Designing an antibody against a PemK/MazF family toxin

A cysteine, set among glutamates and glutamines on a helical stretch of the surface, marks the site considered here. The target is a type II toxin-antitoxin system PemK/MazF family toxin from Neglectibacter timonensis, and the binder is an antibody Fv with a heavy chain (HC) and a light chain (LC), each numbered sequentially. All structures and outcomes are model predictions, untested by experiment.

Target sequence: MIDVTIQTGDMYWCDLGAGGDSDKIRKMRPVIVVKCEQNSTLAHVVPLTGNPHKPRNLRHITIMGYGLHKPSTTLIEQVCLVEKASLNGRIGSIRGTEELEQILTCLAQYFSPDAA

Starting design: VH: QVQLQESGPGLVKPSETLSLTCTVSGGSISSDNVLSGWIRQPPGKGLEWIGSIDHSGKTNYNPSLKSRVTISVDTSKNQFSLKMNSMTAADTAVYYCARILLLGLSPNGKRIISWVAYWGQGTLVTVSS VL: QSALTQPPSVSGAPGQRVAISCTGSSALISSRGQVHWYQQLPRTAPKLLIYGISLRRSGVPDRFSGSQSGTSASLVITGLQPEDEADYFCQSNDRNTNALVFGTGTKVTVL

Predicted starting complex, target first:
Amino acid sequence: MIDVTIQTGDMYWCDLGAGGDSDKIRKMRPVIVVKCEQNSTLAHVVPLTGNPHKPRNLRHITIMGYGLHKPSTTLIEQVCLVEKASLNGRIGSIRGTEELEQILTCLAQYFSPDAA
Amino acid sequence: QVQLQESGPGLVKPSETLSLTCTVSGGSISSDNVLSGWIRQPPGKGLEWIGSIDHSGKTNYNPSLKSRVTISVDTSKNQFSLKMNSMTAADTAVYYCARILLLGLSPNGKRIISWVAYWGQGTLVTVSS
Amino acid sequence: QSALTQPPSVSGAPGQRVAISCTGSSALISSRGQVHWYQQLPRTAPKLLIYGISLRRSGVPDRFSGSQSGTSASLVITGLQPEDEADYFCQSNDRNTNALVFGTGTKVTVL
Repeated sequence: MIDVTIQTGDMYWCDLGAGGDSDKIRKMRPVIVVKCEQNSTLAHVVPLTGNPHKPRNLRHITIMGYGLHKPSTTLIEQVCLVEKASLNGRIGSIRGTEELEQILTCLAQYFSPDAA
Repeated sequence: QVQLQESGPGLVKPSETLSLTCTVSGGSISSDNVLSGWIRQPPGKGLEWIGSIDHSGKTNYNPSLKSRVTISVDTSKNQFSLKMNSMTAADTAVYYCARILLLGLSPNGKRIISWVAYWGQGTLVTVSS
Repeated sequence: QSALTQPPSVSGAPGQRVAISCTGSSALISSRGQVHWYQQLPRTAPKLLIYGISLRRSGVPDRFSGSQSGTSASLVITGLQPEDEADYFCQSNDRNTNALVFGTGTKVTVL
């Protein structure tokens, strides 16, 4: 039996830990895997929230369905690195969807050198 | 899963108006992050963007074609259309409808990045007397 | 008025590397703009290959890669296969008008 392959676009529950007194999302949250290599124990993820509280933000793409029970909004600016072992309970996948294309494009723009 | 299908005449007489319709299945044209567009390709030549329209009816046209192009949308039918007046032999081309994804670069939407995620199969339009 | 310029053709033997350049003004290609790439097989519609500079469309082999620096972008095909023989177009947005602007196109020939 081969192990379960984690791929870009897959969604999991993940413990993101404490963020202190900040806007950083805390506790167990759904996340989208946005970069993952087979020969690494690490993955980059973007957390999702059901309660968007920030002003209108073009970095926040909302996803509905795909195993999510409610509309869930990406927090692109909170992209982070996690251990693959911390990805608990697969929710579903947006692999091959327009939403994933938009999320990945937003990440690329977010890290642009002249993002002023 | 998203599919686009052009429909309309394949032969147009000089000076007449081309009218094409695109029907979209497997995805809504009413999304804020989607533009509906038209692109053409003369035989053996490159690609030329004609124009785009969002779900609210706001249009953006290629300046070289703007005076004779109208794009419209019917969100209830998930369709959009192209009308191009005063056709000449130079307008002979394959016409593609296009589903364009966009990402706004500013809160007021003044700047965008956009790319064509899905293309129709194309319809050859010949302008001939 | 704005144009994205590509070489008219490039060629390579199977297994070789080919590179396609796409150049334009700072209104078309800059650190704020992104270049996308399309493959057009003979007698077919174009299809999205690379978006957002370097992101591969689902199902596109990793032998296709994109990059961008300054006012230039590049599509690289490594391990060239006979099925890669096609026309390739770059595309960006004019930052002043948001118009979609396509490159002049490059025919890739597999020898």

Initially, CDR-H3 lies along the target's helix from Glu98 to Gln109. HC Arg99 forms a salt bridge with target Glu98, and LC Arg57 forms another with target Glu101. Target loops around Leu58 and Asp114 flank the helix.

In trial 1, HC p.Ser106His is predicted to leave binding essentially unchanged. The CDR-H3 serine only grazes target Leu58, and the histidine only grazes target Arg59. The larger ring appears to find no useful partner, and the starting design remains the running best.

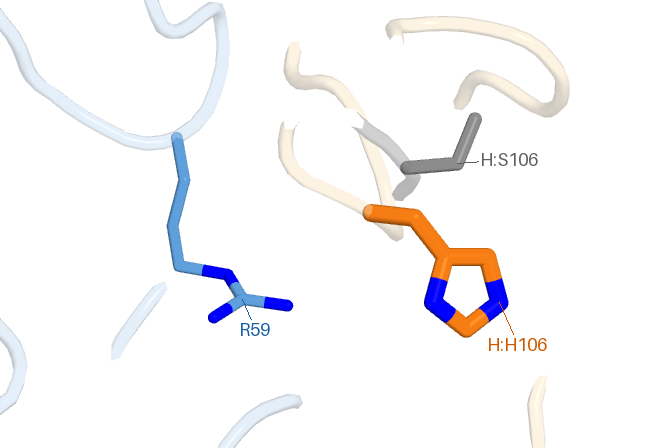
HC p.Ser106His near target Arg59, with the old binder laid onto the new pose, the old side chain gray, the new one orange and the target blue. Each close-up shows one of several predicted models, with close polar atoms joined by dashes; the description keeps to bonds found in a majority of the models.

Trial 2 combines HC p.Leu101Ile, HC p.Gly104Leu and LC p.Arg57Tyr, and engagement with the target likely fades. Beforehand, HC Leu101 rests against target Glu98, Glu101 and Gln102, while HC Gly104 skims target Leu58. The variant cannot be placed reliably, so its contacts are unknown. Tyrosine cannot reproduce the salt bridge of LC Arg57, which is a plausible cost, but the altered CDR-H3 shape could also matter. All three mutations are dropped.

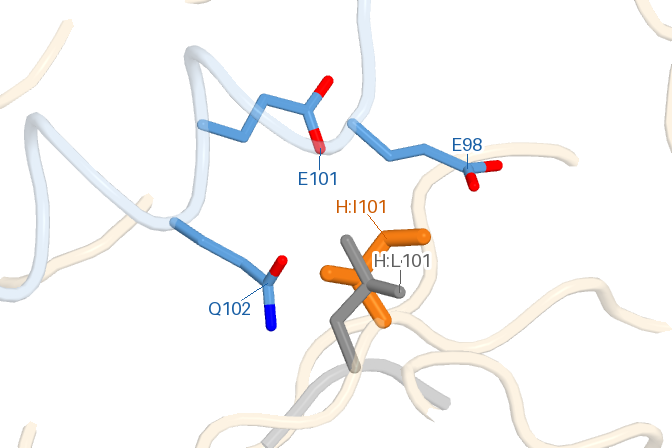
HC p.Leu101Ile with target Glu98, Glu101 and Gln102.

From what the model says, LC p.Arg32Tyr with LC p.Tyr51Gln, in trial 3, likely diminishes binding. The original CDR-L1 arginine touches target Asp114, and the framework tyrosine lies against target Glu101. No dependable pose emerges. Losing a positive charge beside an aspartate, or a broad ring against the helix, could explain the result, and neither mutation is kept.

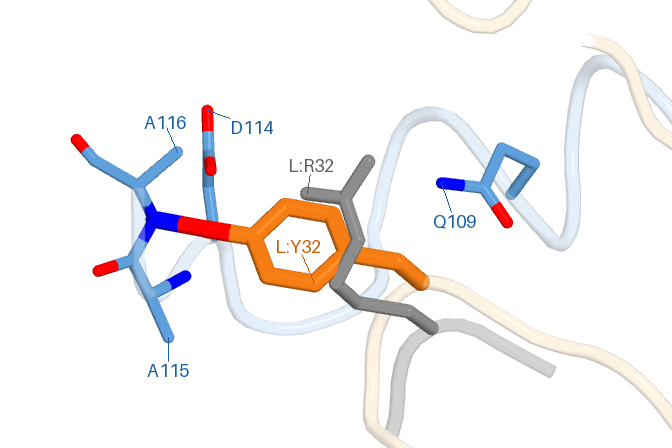
LC p.Arg32Tyr with target Gln109, Asp114, Ala115 and Ala116.

Trial 4 pairs HC p.Ala117Thr with LC p.Arg57Phe and, by the model's reckoning, yields a weaker binder than the running best. HC Ala117 makes only slight contact with target Glu101, the salt-bridge partner of LC Arg57. The new binding mode is uncertain. An aromatic ring again replaces the charge that complements this glutamate, although the branched threonine may share the blame. The starting design stands.

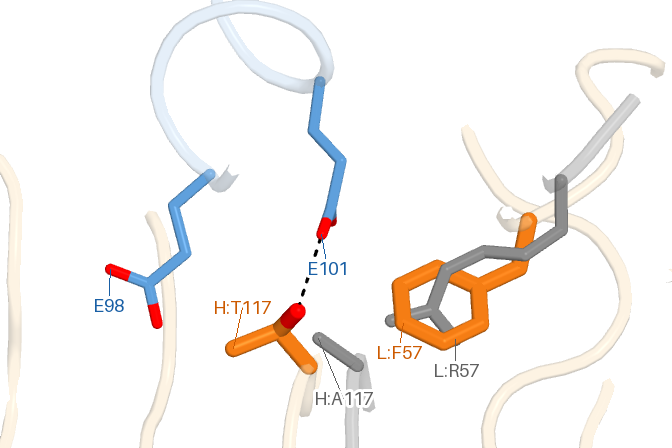
HC p.Ala117Thr and LC p.Arg57Phe with target Glu98 and Glu101.

Incorporating HC p.Gly104Ala and HC p.Ser106Asp in trial 5 is expected to boost affinity. Both original CDR-H3 residues merely brush target Leu58. Alanine now settles against target Arg59, and aspartate lies loosely beside target Asn57, Leu58 and Arg59. The methyl group may add contact and restrain the loop, while a negative charge may suit the nearby arginine, though no salt bridge appears. The pair becomes the running best, with credit unresolved between them.

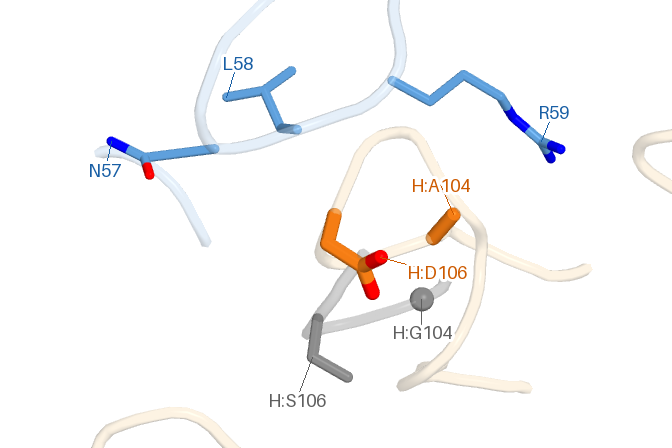
HC p.Gly104Ala and HC p.Ser106Asp with target Asn57, Leu58 and Arg59.

In trial 6, the calculations predict about the same binding with HC p.Asn33His. In the running best, this CDR-H1 asparagine hydrogen-bonds to target Arg59 and holds target Gln102 through close contact and a backbone hydrogen bond. Histidine preserves the Gln102 interactions but loses the Arg59 bond, while LC Ser31 gains contact with target Pro113. Loss and gain may roughly cancel, and asparagine stays.

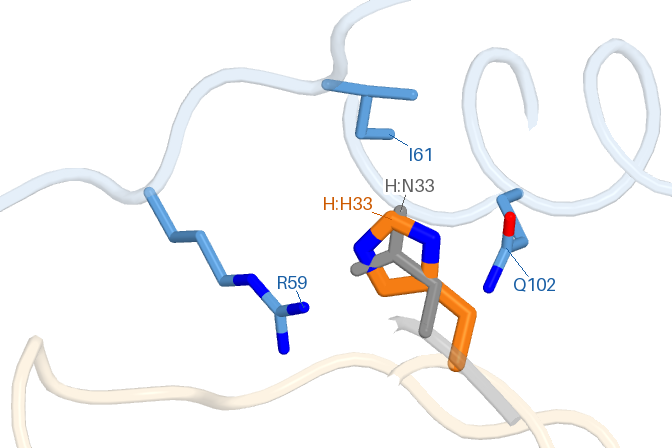
HC p.Asn33His with target Arg59, Ile61 and Gln102.

With LC p.Gln34Leu in trial 7, engagement with the target likely intensifies. The CDR-L1 glutamine hydrogen-bonds to target Gln109 and the backbone of target Thr105. Leucine gives up these bonds and fits against target Ala108 and Gln109. Because the mutation stands alone, the gain can be assigned to it. Nonpolar contact seems to serve this patch better than hydrogen bonds that must compete with water, and the leucine is carried forward.

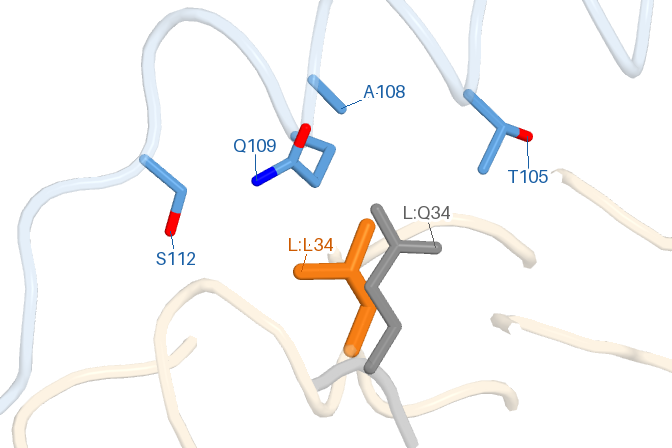
LC p.Gln34Leu with target Thr105, Ala108, Gln109 and Ser112.

Trial 8 introduces HC p.Leu101Lys and LC p.Arg57His, which the model suggests greatly diminish binding. The leucine had covered target Glu98 and Glu101, and the arginine had paired with the latter. The variant has no trustworthy pose. Lysine might seem suited to glutamates, but it sacrifices leucine's compact nonpolar shape, while histidine is shorter than arginine and mostly uncharged. Either could be responsible, and both are discarded.

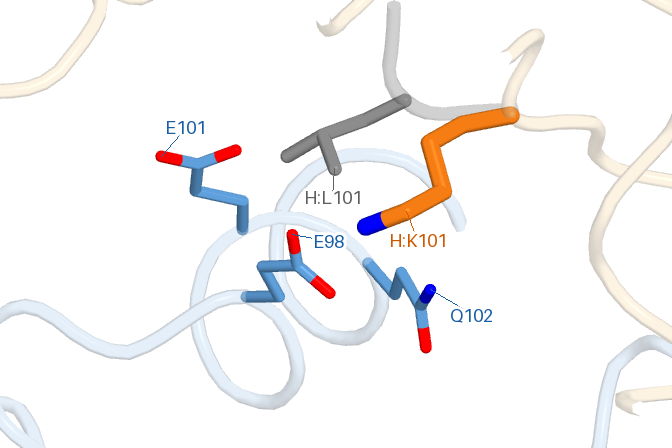
HC p.Leu101Lys with target Glu98, Glu101 and Gln102.

For trial 9, the model rates HC p.Ala104Thr with HC p.Pro107Lys about as good a binder as the running best. Alanine, by now resting on target Leu58, gives way to a threonine that scarcely reaches it. Conversely, proline only skims target Arg56 and Leu58, whereas lysine lies against Leu58. Contact seems to shift along CDR-H3 without net benefit, and neither mutation is retained.

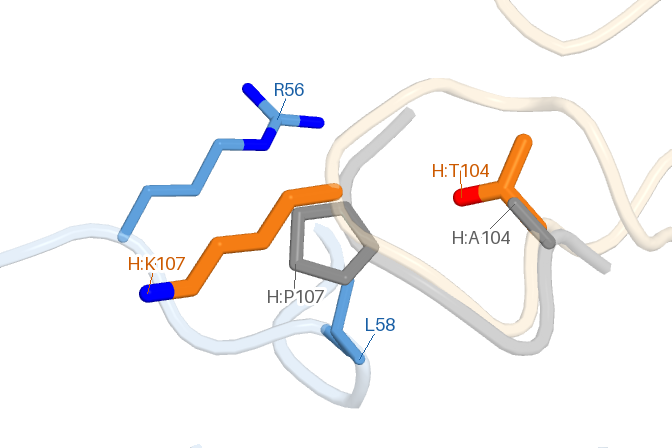
HC p.Pro107Lys and HC p.Ala104Thr with target Arg56 and Leu58.

Incorporating HC p.Leu105Tyr, HC p.Ala117Val and LC p.Gly52Asp in trial 10 is expected to reduce affinity sharply. HC Leu105 had rested on target Gln109, HC Ala117 had grazed target Glu101, and LC Gly52 had just reached target Thr105 and Ala108. The model cannot settle on a pose. Each replacement adds bulk near the helix, and aspartate also adds charge, so crowding or poor solvation is conceivable. The running best is unchanged.

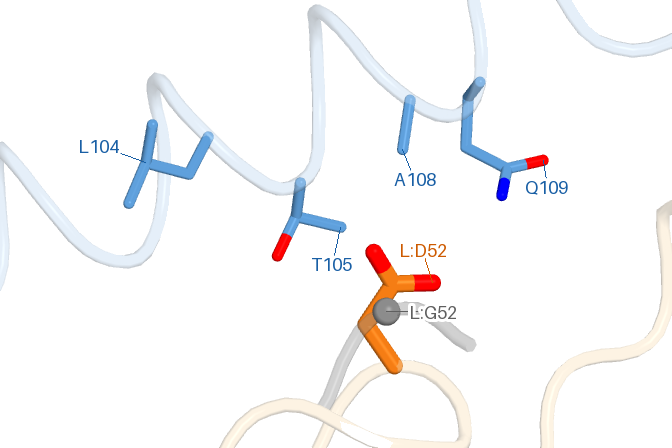
LC p.Gly52Asp with target Leu104, Thr105, Ala108 and Gln109.

In trial 11, HC p.Leu103Val with HC p.Asn108Asp is predicted to strengthen binding. Valine keeps leucine's contacts with target Thr105 and Cys106 and adds Gln102. Aspartate lightly touches target Leu58, where asparagine had no consistent partner. Meanwhile, HC Pro107 gains contact with target Asn57 and a backbone-to-backbone hydrogen bond with Leu58, although HC Leu101 leaves target Glu101. The shorter valine may let CDR-H3 seat more closely, and the acid may suit the arginine-bearing target loop. Both enter the running best.

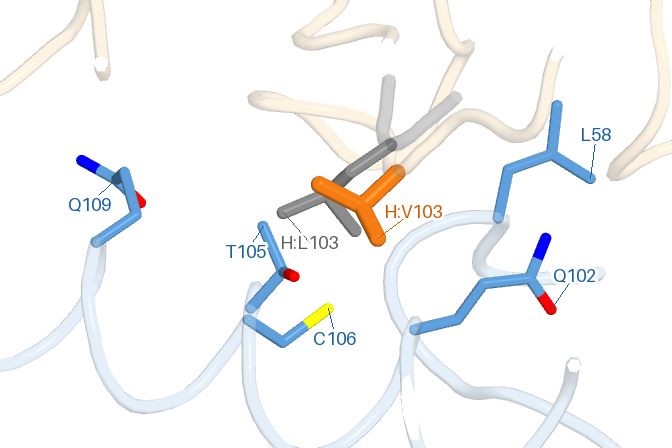
HC p.Leu103Val with target Leu58, Gln102, Thr105, Cys106 and Gln109.

Trial 12 brings HC p.Gly109Leu and LC p.Tyr51His, and engagement likely fades markedly. Leucine makes fuller contact with target Leu58 than glycine did, and histidine keeps tyrosine's contact with target Glu101 while adding a hydrogen bond to Thr105. However, HC Pro107 loses its hold on target Asn57 and Leu58, and LC Leu34 leaves target Ala108. The local gains may come at the expense of the wider fit, perhaps because CDR-H3 needs glycine's flexibility. Neither mutation is kept.

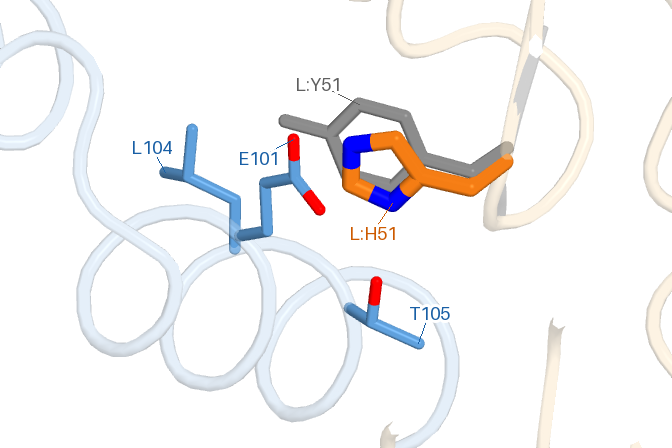
LC p.Tyr51His with target Glu101, Leu104 and Thr105.

According to the model, HC p.Ser56Arg, HC p.Ala117Ser and LC p.Leu55Gly together likely enhance binding in trial 13. HC Ser117 touches and hydrogen-bonds to target Glu98, where alanine only grazed Glu101. HC Asn33 gains a bond to the backbone of target Leu58, and HC Pro107 meets target Arg59 as HC Ala104 leaves it. Yet LC Gly55 forfeits leucine's contact with target Leu104, other light-chain contacts with target Ala108 and Ser112 lapse, and HC Arg56, replacing an unengaged serine, approaches the like-charged target Arg56. The small hydroxyl-bearing side chain at HC 117 is a plausible contributor, but it is not tested alone. All three are carried forward.

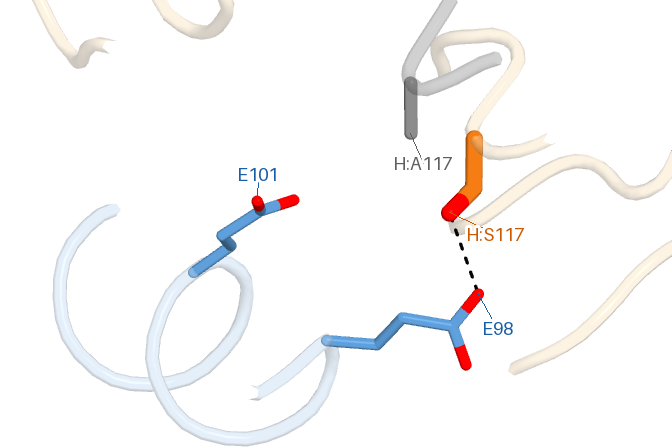
HC p.Ala117Ser with target Glu98 and Glu101.

Trial 14 combines HC p.Arg99Glu, HC p.Pro107Gly and LC p.Tyr51Thr, giving, by the model's reckoning, a much weaker binder than the running best. No reliable pose is found. Glutamate reverses the charge that paired with target Glu98, glycine removes the ring lying against target Asn57 and Arg59, and threonine removes the aromatic surface at target Glu101. Any of these could contribute, and the variant is set aside.

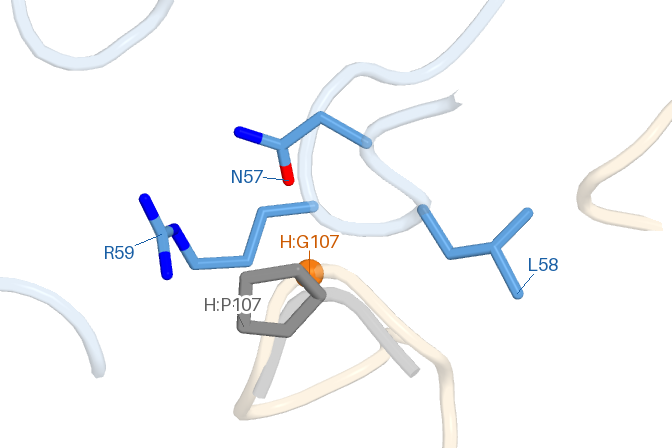
HC p.Pro107Gly with target Asn57, Leu58 and Arg59.

The overall best is the design from trial 13, predicted to bind far better than the start and with a confidently modelled interface. It carries HC p.Ser56Arg, p.Leu103Val, p.Gly104Ala, p.Ser106Asp, p.Asn108Asp and p.Ala117Ser, with LC p.Gln34Leu and p.Leu55Gly.

Final design: VH: QVQLQESGPGLVKPSETLSLTCTVSGGSISSDNVLSGWIRQPPGKGLEWIGSIDHRGKTNYNPSLKSRVTISVDTSKNQFSLKMNSMTAADTAVYYCARILLVALDPDGKRIISWVSYWGQGTLVTVSS VL: QSALTQPPSVSGAPGQRVAISCTGSSALISSRGLVHWYQQLPRTAPKLLIYGISGRRSGVPDRFSGSQSGTSASLVITGLQPEDEADYFCQSNDRNTNALVFGTGTKVTVL

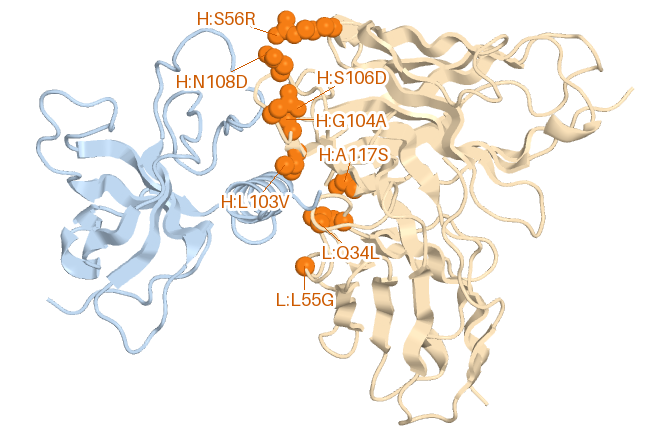
The final complex, with the target pale blue, the binder pale orange and side chains that differ from the start as orange spheres.

The predictions favor a binder that meets the target's acidic residues with arginines: HC Arg99 at Glu98, LC Arg57 at Glu101 and LC Arg32 at Asp114. Around the glutamates, they favor the retained HC Trp115, HC Tyr118 and LC Tyr51 rings and a small hydrogen-bond donor at HC 117. Along the helix from target Gln102 to Gln109, they favor aliphatic side chains at HC 101, 103 and 105 and at LC 34, the only position improved by a lone mutation. The target loop from Arg56 to Arg59 is best met by alanine at HC 104, proline at HC 107 and nearby aspartates, including HC Asp32, which forms a salt bridge with target Arg56.

The changes to avoid are inferred from combined mutations, so they are less certain. The predictions disfavor removing the salt-bridging arginines, replacing LC Tyr51 or HC Leu101, and adding bulk at HC 105, HC 109 or LC 52 or branching at HC 117. New local contacts appear worthwhile only when the binder keeps its hold on both the helix and the neighboring loop.